The target is the invasion associated locus B (IalB) protein from Hyphomicrobiales.

Target sequence: MKSSVIAACAIFLTSCAVAQAQPVKLNSFGAWGVYSYKNDGRDTCYILSIPTTMKPDHVDHGDNFFLVAPPPRSSSGYVPQAIMGYDLEPGSTLTATVGDKAFTLAPQGRAAWTRREVRDAELVAAMKAGATMTLNARSRRGTETIYSFSLKGMTAALKGAARCAR

Starting minibinder sequence: NKHYNLIVFYRFLRDFERIYLKLGGEELYQKYKKELIDKYKELAARDDLTQEEKAEKFIKFYNEVADKYEKEVKEANQ

The two are predicted to dock like this:
Amino acid sequence: MKSSVIAACAIFLTSCAVAQAQPVKLNSFGAWGVYSYKNDGRDTCYILSIPTTMKPDHVDHGDNFFLVAPPPRSSSGYVPQAIMGYDLEPGSTLTATVGDKAFTLAPQGRAAWTRREVRDAELVAAMKAGATMTLNARSRRGTETIYSFSLKGMTAALKGAARCAR
Amino acid sequence: NKHYNLIVFYRFLRDFERIYLKLGGEELYQKYKKELIDKYKELAARDDLTQEEKAEKFIKFYNEVADKYEKEVKEANQ
């Protein structure tokens, strides 16, 4: 009796290898979390923090984030990006300030990034060297908002994100 | 993570702007940017999907839009 079904069972078992594309929190360093997700079978990591203070007091700011991540499908480098808990005023300018250095960000919906790609590396370098970042923004309803972010642990978190490939 | 799909969306939207605004100009960019935004909103409203399913479907759609954009730019070169 010739039964060649052994290979068929192994083939069916191997069909269970499904990659998940969800963020996994890998670690925390001070104020910064390191997160991982899969994109086309590749691990991609980013770092993210939330404000330590939000102004004005007694206004619902929603959930606000600042993140630094590599581009999903373009050239290398880390890209800083703000995501607000509300829609930003179209055409407004956000300002990220670290020490004496200021960087302008352009709004798109709830998010903001630099207008000129060359400023991404400069902002990241300033953040790695600083202690606190202040972000000034304006909501679509006209509210001027101010956020403080601790930069404590950011350099360590970014090193953790760079080691994400497996 | 309840913010995963939001984070993915804005990561890809920024990447789309940096790559594709220059490639095909403002009119074509705005056309396909609208498709990306509309898809995100559609997926965000799907109570039957997890955040990871929403993000996976958005990433697939983004790649299809990028392919269409590049094809349309090549065809305009006639």

Every structure and binding outcome described here comes from computational prediction, and none has been measured.

## Design 1: positions 18 and 63

Against the starting binder, the variant with R to H at position 18 and N to D at position 63 wins on predicted affinity. On the binder's first helix, R18 hydrogen-bonds to target T114 and forms a salt bridge with D120, whereas H18 rests against E117. On the third helix, the hydrogen bond from N63 to target R73 becomes a salt bridge. Pairing that arginine with an acid plausibly helps, though neither substitution is tested alone. Both carry forward in the incumbent, the best design so far.

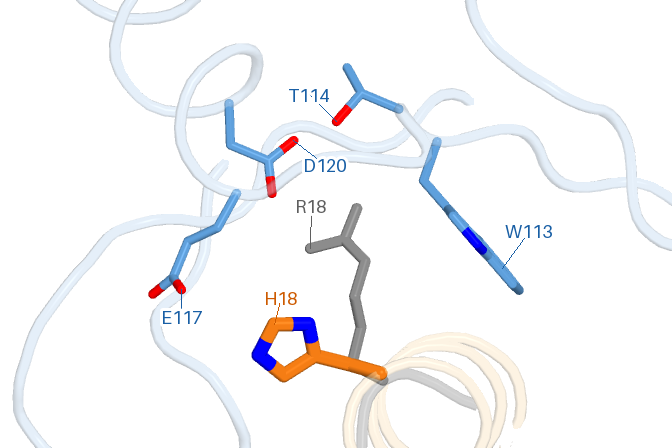
R to H at position 18 near target T114, E117 and D120, with the old side chain gray, the new one orange and target residues blue. These views use one predicted model apiece and draw its polar contacts as dashes; the discussion ignores those that don't recur across predictions.

## Design 2: positions 11 and 66

Adding R to I at position 11 and A to V at position 66 should make binding tighter, by prediction. Binder I11, on the first helix, gives up arginine's hydrogen bonds to target Y37 and the P70 backbone but still nestles against Y37, L67, A69 and P72. This largely nonpolar patch probably suits isoleucine better than a charged side chain. On the third helix, V66 reaches target R73, where alanine had no lasting contact. Either change could contribute, and both join the incumbent.

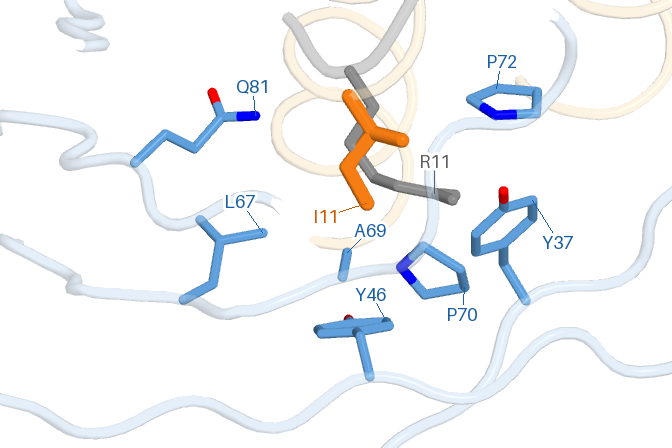
R to I at position 11, among target Y37, L67, A69 and P72.

## Design 3: positions 18 and 21

Predicted binding remains comparable after H to L at position 18 and L to Q at position 21. Binder L18 still touches target E117 but cannot hydrogen-bond to it. Binder Q21 trades leucine's packing against target R115 for a hydrogen bond to its backbone, and binder E17 loses its salt bridge to that arginine. Gains and losses may cancel, and the incumbent stays.

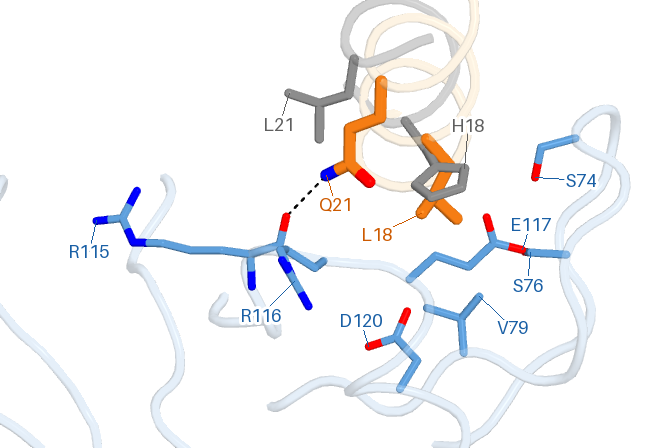
H to L at position 18 and L to Q at position 21, near target R115 and E117.

## Design 4: positions 6 and 15

Carrying L to E at position 6 and D to I at position 15, the binder is predicted to fall far short of the incumbent. Binder L6 lies against target I83 and R110; glutamate forms a salt bridge with R110 but gives up that packing. Binder D15 hydrogen-bonds to the backbone of target R73 and S74 and to the S74 side chain, while isoleucine only touches P72. The binder also shifts on the target. Either loss could matter, and neither substitution is kept.

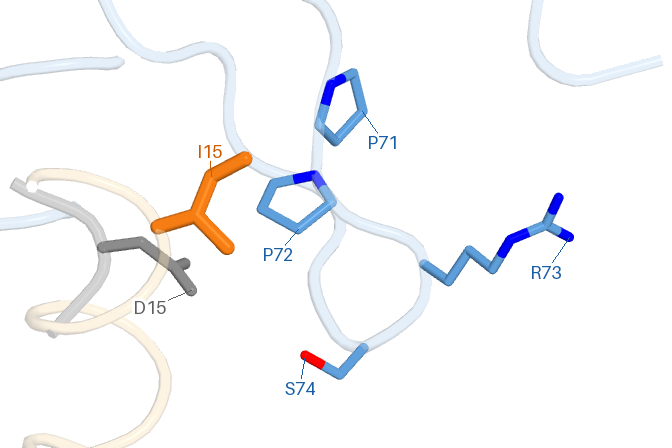
D to I at position 15, beside target P72, R73 and S74.

## Design 5: positions 4 and 17

The calculations indicate that Y to L at position 4 with E to Q at position 17 is neutral toward complex formation. Binder Y4 leans on target Y37 and hydrogen-bonds to the K38 backbone, whereas leucine merely grazes this strand. Binder Q17 keeps the hydrogen bond and packing with target W113 but, being uncharged, drops the R115 salt bridge. The lost contacts appear dispensable, and the incumbent is unchanged.

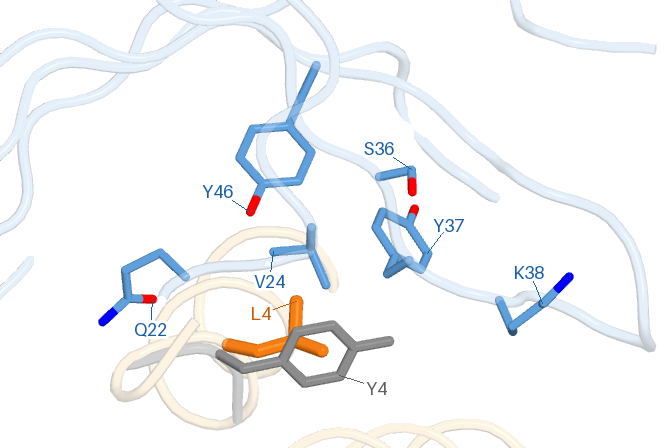
Y to L at position 4, near target S36, Y37, K38 and Y46.

## Design 6: positions 15 and 19

Against the incumbent, the variant with D to Q at position 15 and I to N at position 19 loses on predicted affinity. Although polar, the longer binder Q15 does not reproduce aspartate's hydrogen bonds to target R73 and S74, and retains only P72. Binder N19 hydrogen-bonds to S74 where isoleucine packed, and binder K22 loses its salt bridge to target E117. A looser hold on the loop may explain the decline. The pair is dropped.

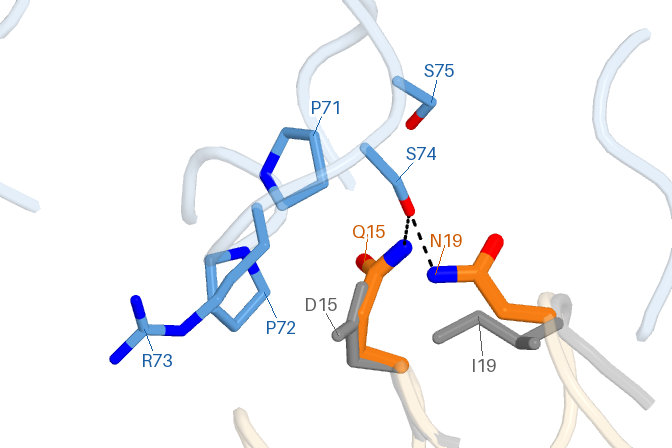
D to Q at position 15 and I to N at position 19, along target P71 to S75.

## Design 7: positions 12 and 15

Introducing F to V at position 12 and D to Y at position 15 is expected to weaken binding. Binder F12 spans target Y37 and P72, and the smaller valine holds neither. Binder Y15 keeps P72 and hydrogen-bonds to the target's P70 backbone, but lets go of R73 and S74. Binder I11 also loses P72. Thinner nonpolar packing is a plausible cause, though the substitutions cannot be separated. The incumbent stands.

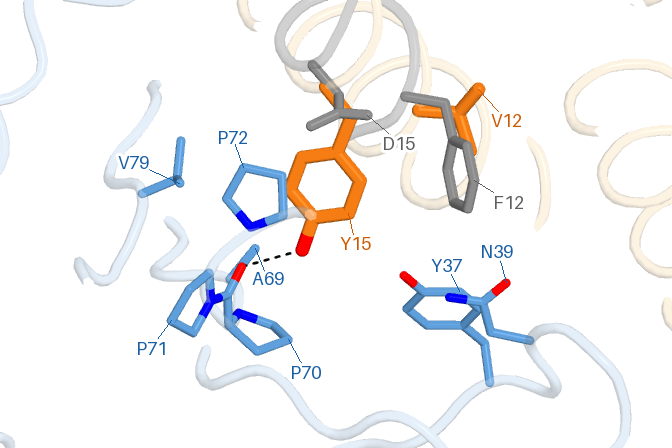
F to V at position 12 and D to Y at position 15, near target Y37, P70 and P72.

## Design 8: positions 18 and 19

Modelled binding stays about level after H to K at position 18 and I to K at position 19. Both binder lysines find target backbone: K18 hydrogen-bonds to T114 and R115 while still touching E117, and K19 exchanges packing on S74 for a bond to R73. These gains may be offset by binder E17 losing its R115 salt bridge. Neither lysine is retained.

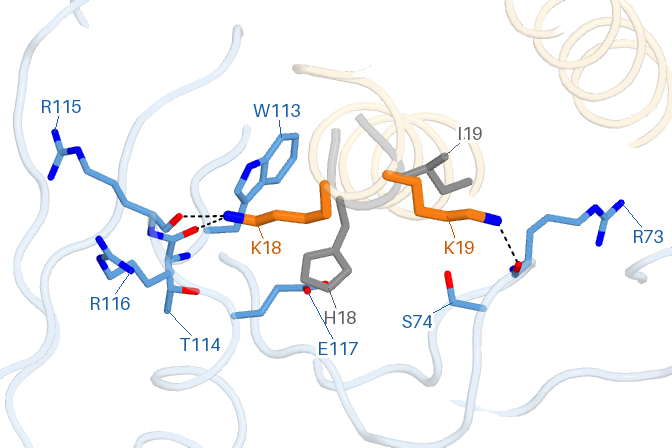
H to K at position 18 and I to K at position 19, near target R73, T114, R115 and E117.

## Design 9: positions 12 and 18

With F to Y at position 12 and H to R at position 18, the binder matches the incumbent in predicted binding. Binder Y12 preserves the ring's contacts with target Y37 and P72 and adds a hydrogen bond to N39. The restored binder R18 touches target P71 and E117 and bonds to the R73 backbone. Position 18 looks permissive, hinting that the gain in design 1 owes more to position 63. The incumbent remains.

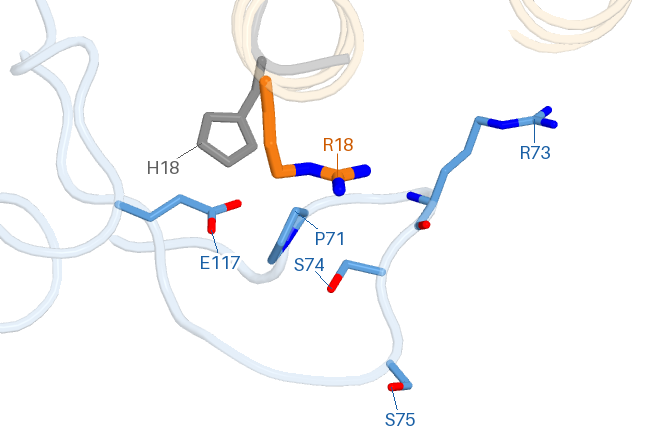
H to R at position 18, near target P71, R73 and E117.

## Design 10: positions 7 and 17

The calculations suggest that I to L at position 7 with E to D at position 17 neither favors nor disfavors the complex. Binder L7 keeps target Y46 and L48 and also reaches P23, F65 and L67. The shorter binder D17 still engages target W113 and R115. Elsewhere, binder E70 loses its salt bridge to target R73. Both swaps preserve side-chain chemistry, which may explain the tie, and neither is adopted.

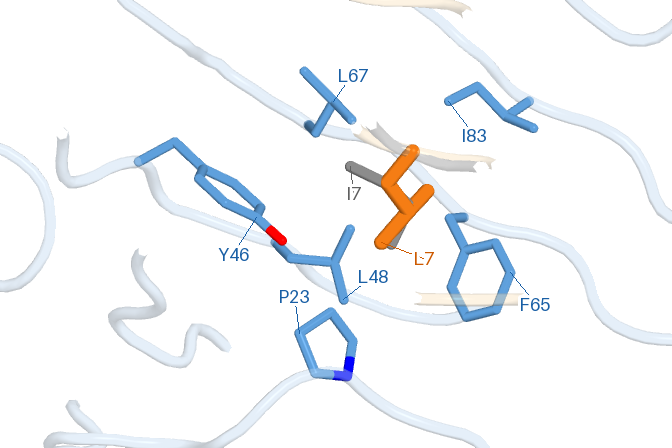
I to L at position 7, among target P23, Y46, L48, F65 and L67.

## Design 11: positions 7 and 10

Against the incumbent, the variant with I to K at position 7 and Y to G at position 10 loses heavily on predicted affinity. No reliable bound arrangement emerges, so its contacts are unknown. In the incumbent, binder I7 sits on target Y46 and L48, while Y10 covers I83, R110 and A111 and hydrogen-bonds to the R110 backbone. Lysine would bring charge to a nonpolar surface, and glycine removes the ring and tends to destabilize helices. Either could be responsible, and both are discarded.

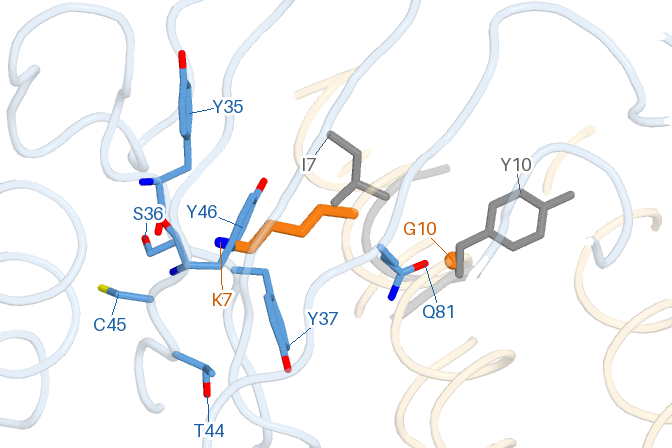
I to K at position 7 and Y to G at position 10, laid onto the incumbent's pose, with target Y37, Y46 and Q81.

## Design 12: positions 15 and 52

Adding D to W at position 15 and E to F at position 52 should make binding much weaker in the model. Binder W15 lies against target P71 and P72 without aspartate's hydrogen bonds, and binder I11 loses target Y37 and P72. On the third helix, F52 touches target Q22 where glutamate touched P23. The bulky tryptophan may unseat neighboring packing, although F52 could share the blame. The incumbent is kept.

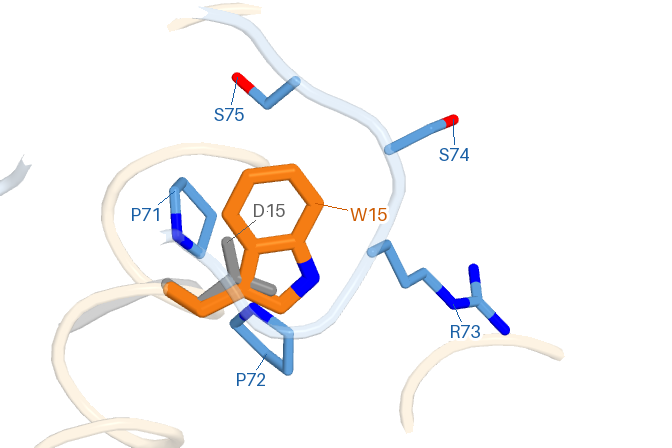
D to W at position 15, beside target P71 to S75.

## Design 13: positions 14 and 63

Computed binding is little changed by R to K at position 14 and D to E at position 63. Binder K14 still rests on target V79 and W113, with a hydrogen bond to the T114 backbone replacing the D120 salt bridge. Binder E63 preserves the salt bridge to target R73. Keeping each charge and the main contacts seems sufficient, and the incumbent continues.

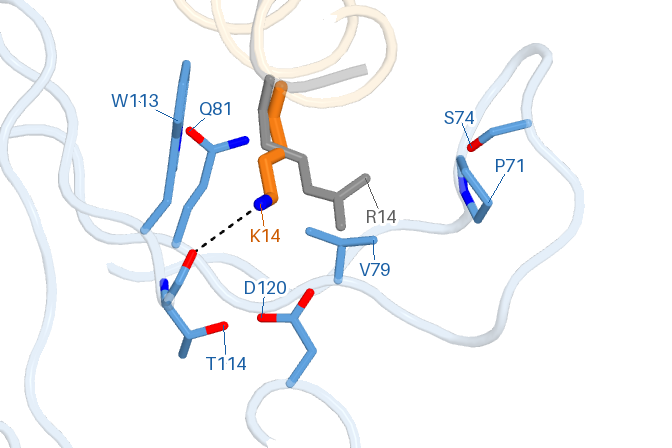
R to K at position 14, near target V79, W113, T114 and D120.

## Design 14: positions 15 and 17

Bearing D to Y at position 15 and E to Y at position 17, the binder is predicted to equal the incumbent. Binder Y15 again leaves target R73 and S74, bonding to the P70 backbone and touching P71 and P72. Binder Y17 lies against target W113 and R115 and hydrogen-bonds to the R115 backbone. D15 is therefore replaceable in this setting. The contrast with design 7 suggests that losing F12 hurts there, or that Y17 compensates here. Neither tyrosine carries forward.

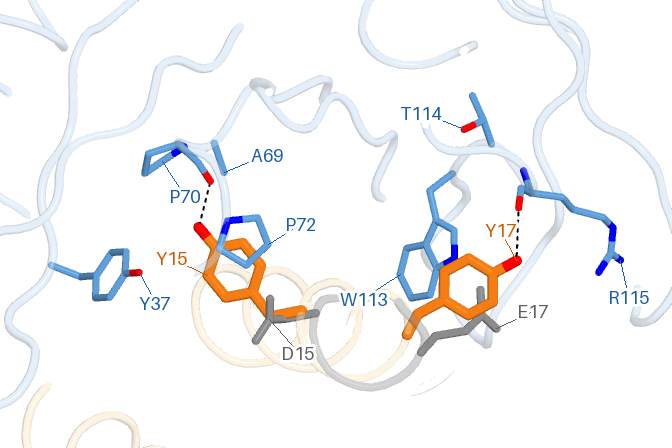
D to Y at position 15 and E to Y at position 17, near target P70, P72, W113 and R115.

## Design 15: positions 6 and 17

In the calculations, L to I at position 6 with E to Q at position 17 is neutral toward complex formation. Binder I6 keeps target R110 but loses I83, so that particular contact seems optional. Binder Q17 again holds target W113 without the R115 salt bridge, further evidence that this charge pair adds little. The incumbent stays.

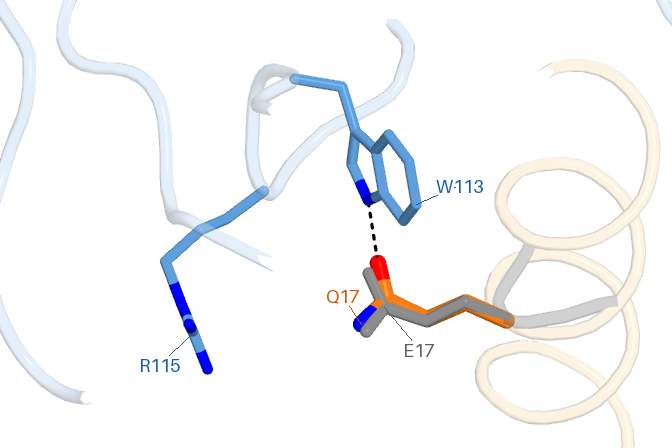
E to Q at position 17, with target W113 and R115.

## Design 16: positions 52 and 66

Against the incumbent, the variant with E to V at position 52 and V to L at position 66 ties on predicted affinity. Binder V52 loses glutamate's contact with target P23, while L66 meets target R73 as valine does. Binder D67 and E70 lose their salt bridges to R73, but binder D63 keeps its own, so the additional acids may be redundant. The pair is not kept.

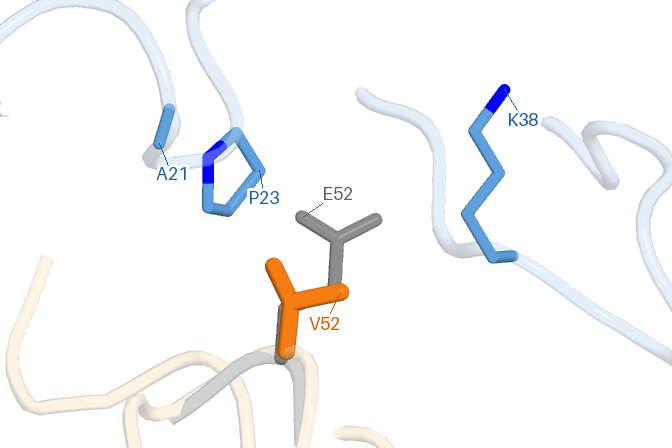
E to V at position 52, near target A21, P23 and K38.

## Design 17: positions 6 and 14

Adding L to W at position 6 and R to K at position 14 is predicted to make binding weaker. Binder W6 retains target I83 and R110 and extends to F65, while binder H3 loses both F65 and its hydrogen bond to target D63. Binder K14 keeps target V79 and W113 but lacks the D120 salt bridge. Since design 13 tolerates K14, tryptophan displacing H3 is the likelier cause, though this is an inference. The incumbent holds.

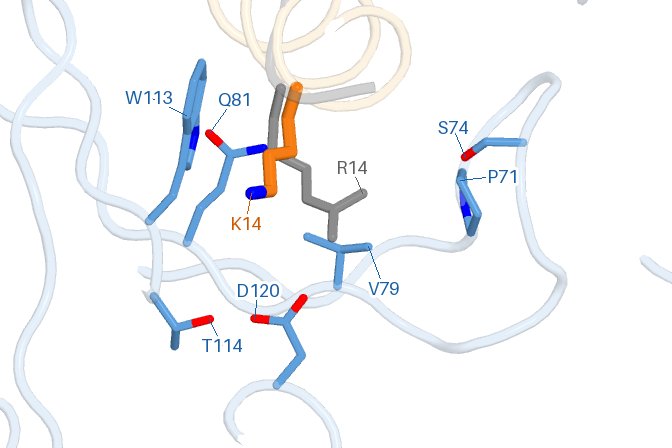
R to K at position 14, with target V79, W113 and D120.

## The overall best and what the target favors

Design 2 is the overall best, predicted to bind far better than the start through a confidently modelled interface. It carries R to I at position 11, R to H at position 18, N to D at position 63 and A to V at position 66.

Final sequence: NKHYNLIVFYIFLRDFEHIYLKLGGEELYQKYKKELIDKYKELAARDDLTQEEKAEKFIKFYDEVVDKYEKEVKEANQ

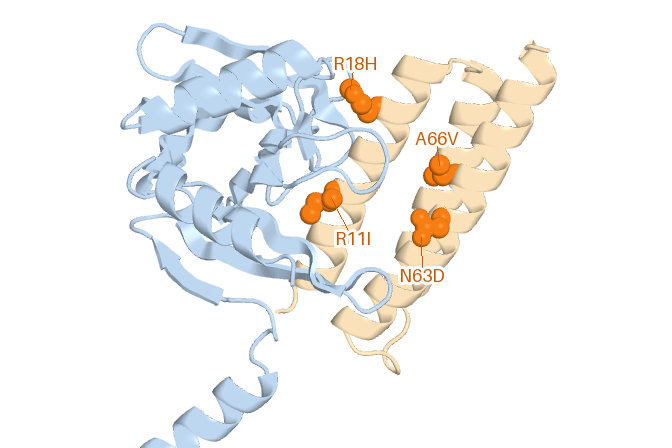
The final complex, with the target pale blue, the binder pale orange and side chains that differ from the start as orange spheres.

The predictions favor a first helix that lays nonpolar side chains across the target's strands and nearby loops. That means leucine or isoleucine at binder positions 6 and 7, tyrosine at 10, isoleucine at 11 and an aromatic ring at 12. A long basic side chain at 14 suits target V79 and W113. Aspartate at 15 is the safest partner for target R73 and S74, although tyrosine passes in one combination. On the third helix, the models favor an acid at 63 and valine or leucine at 66, both facing target R73. Binder positions 17 and 18 accept varied chemistry.

With the caveat that every substitution comes paired with another, the predictions argue against charge at binder positions 6 and 7, tryptophan at 6 or 15, isoleucine or glutamine at 15, and shrinking the rings at 10 or 12.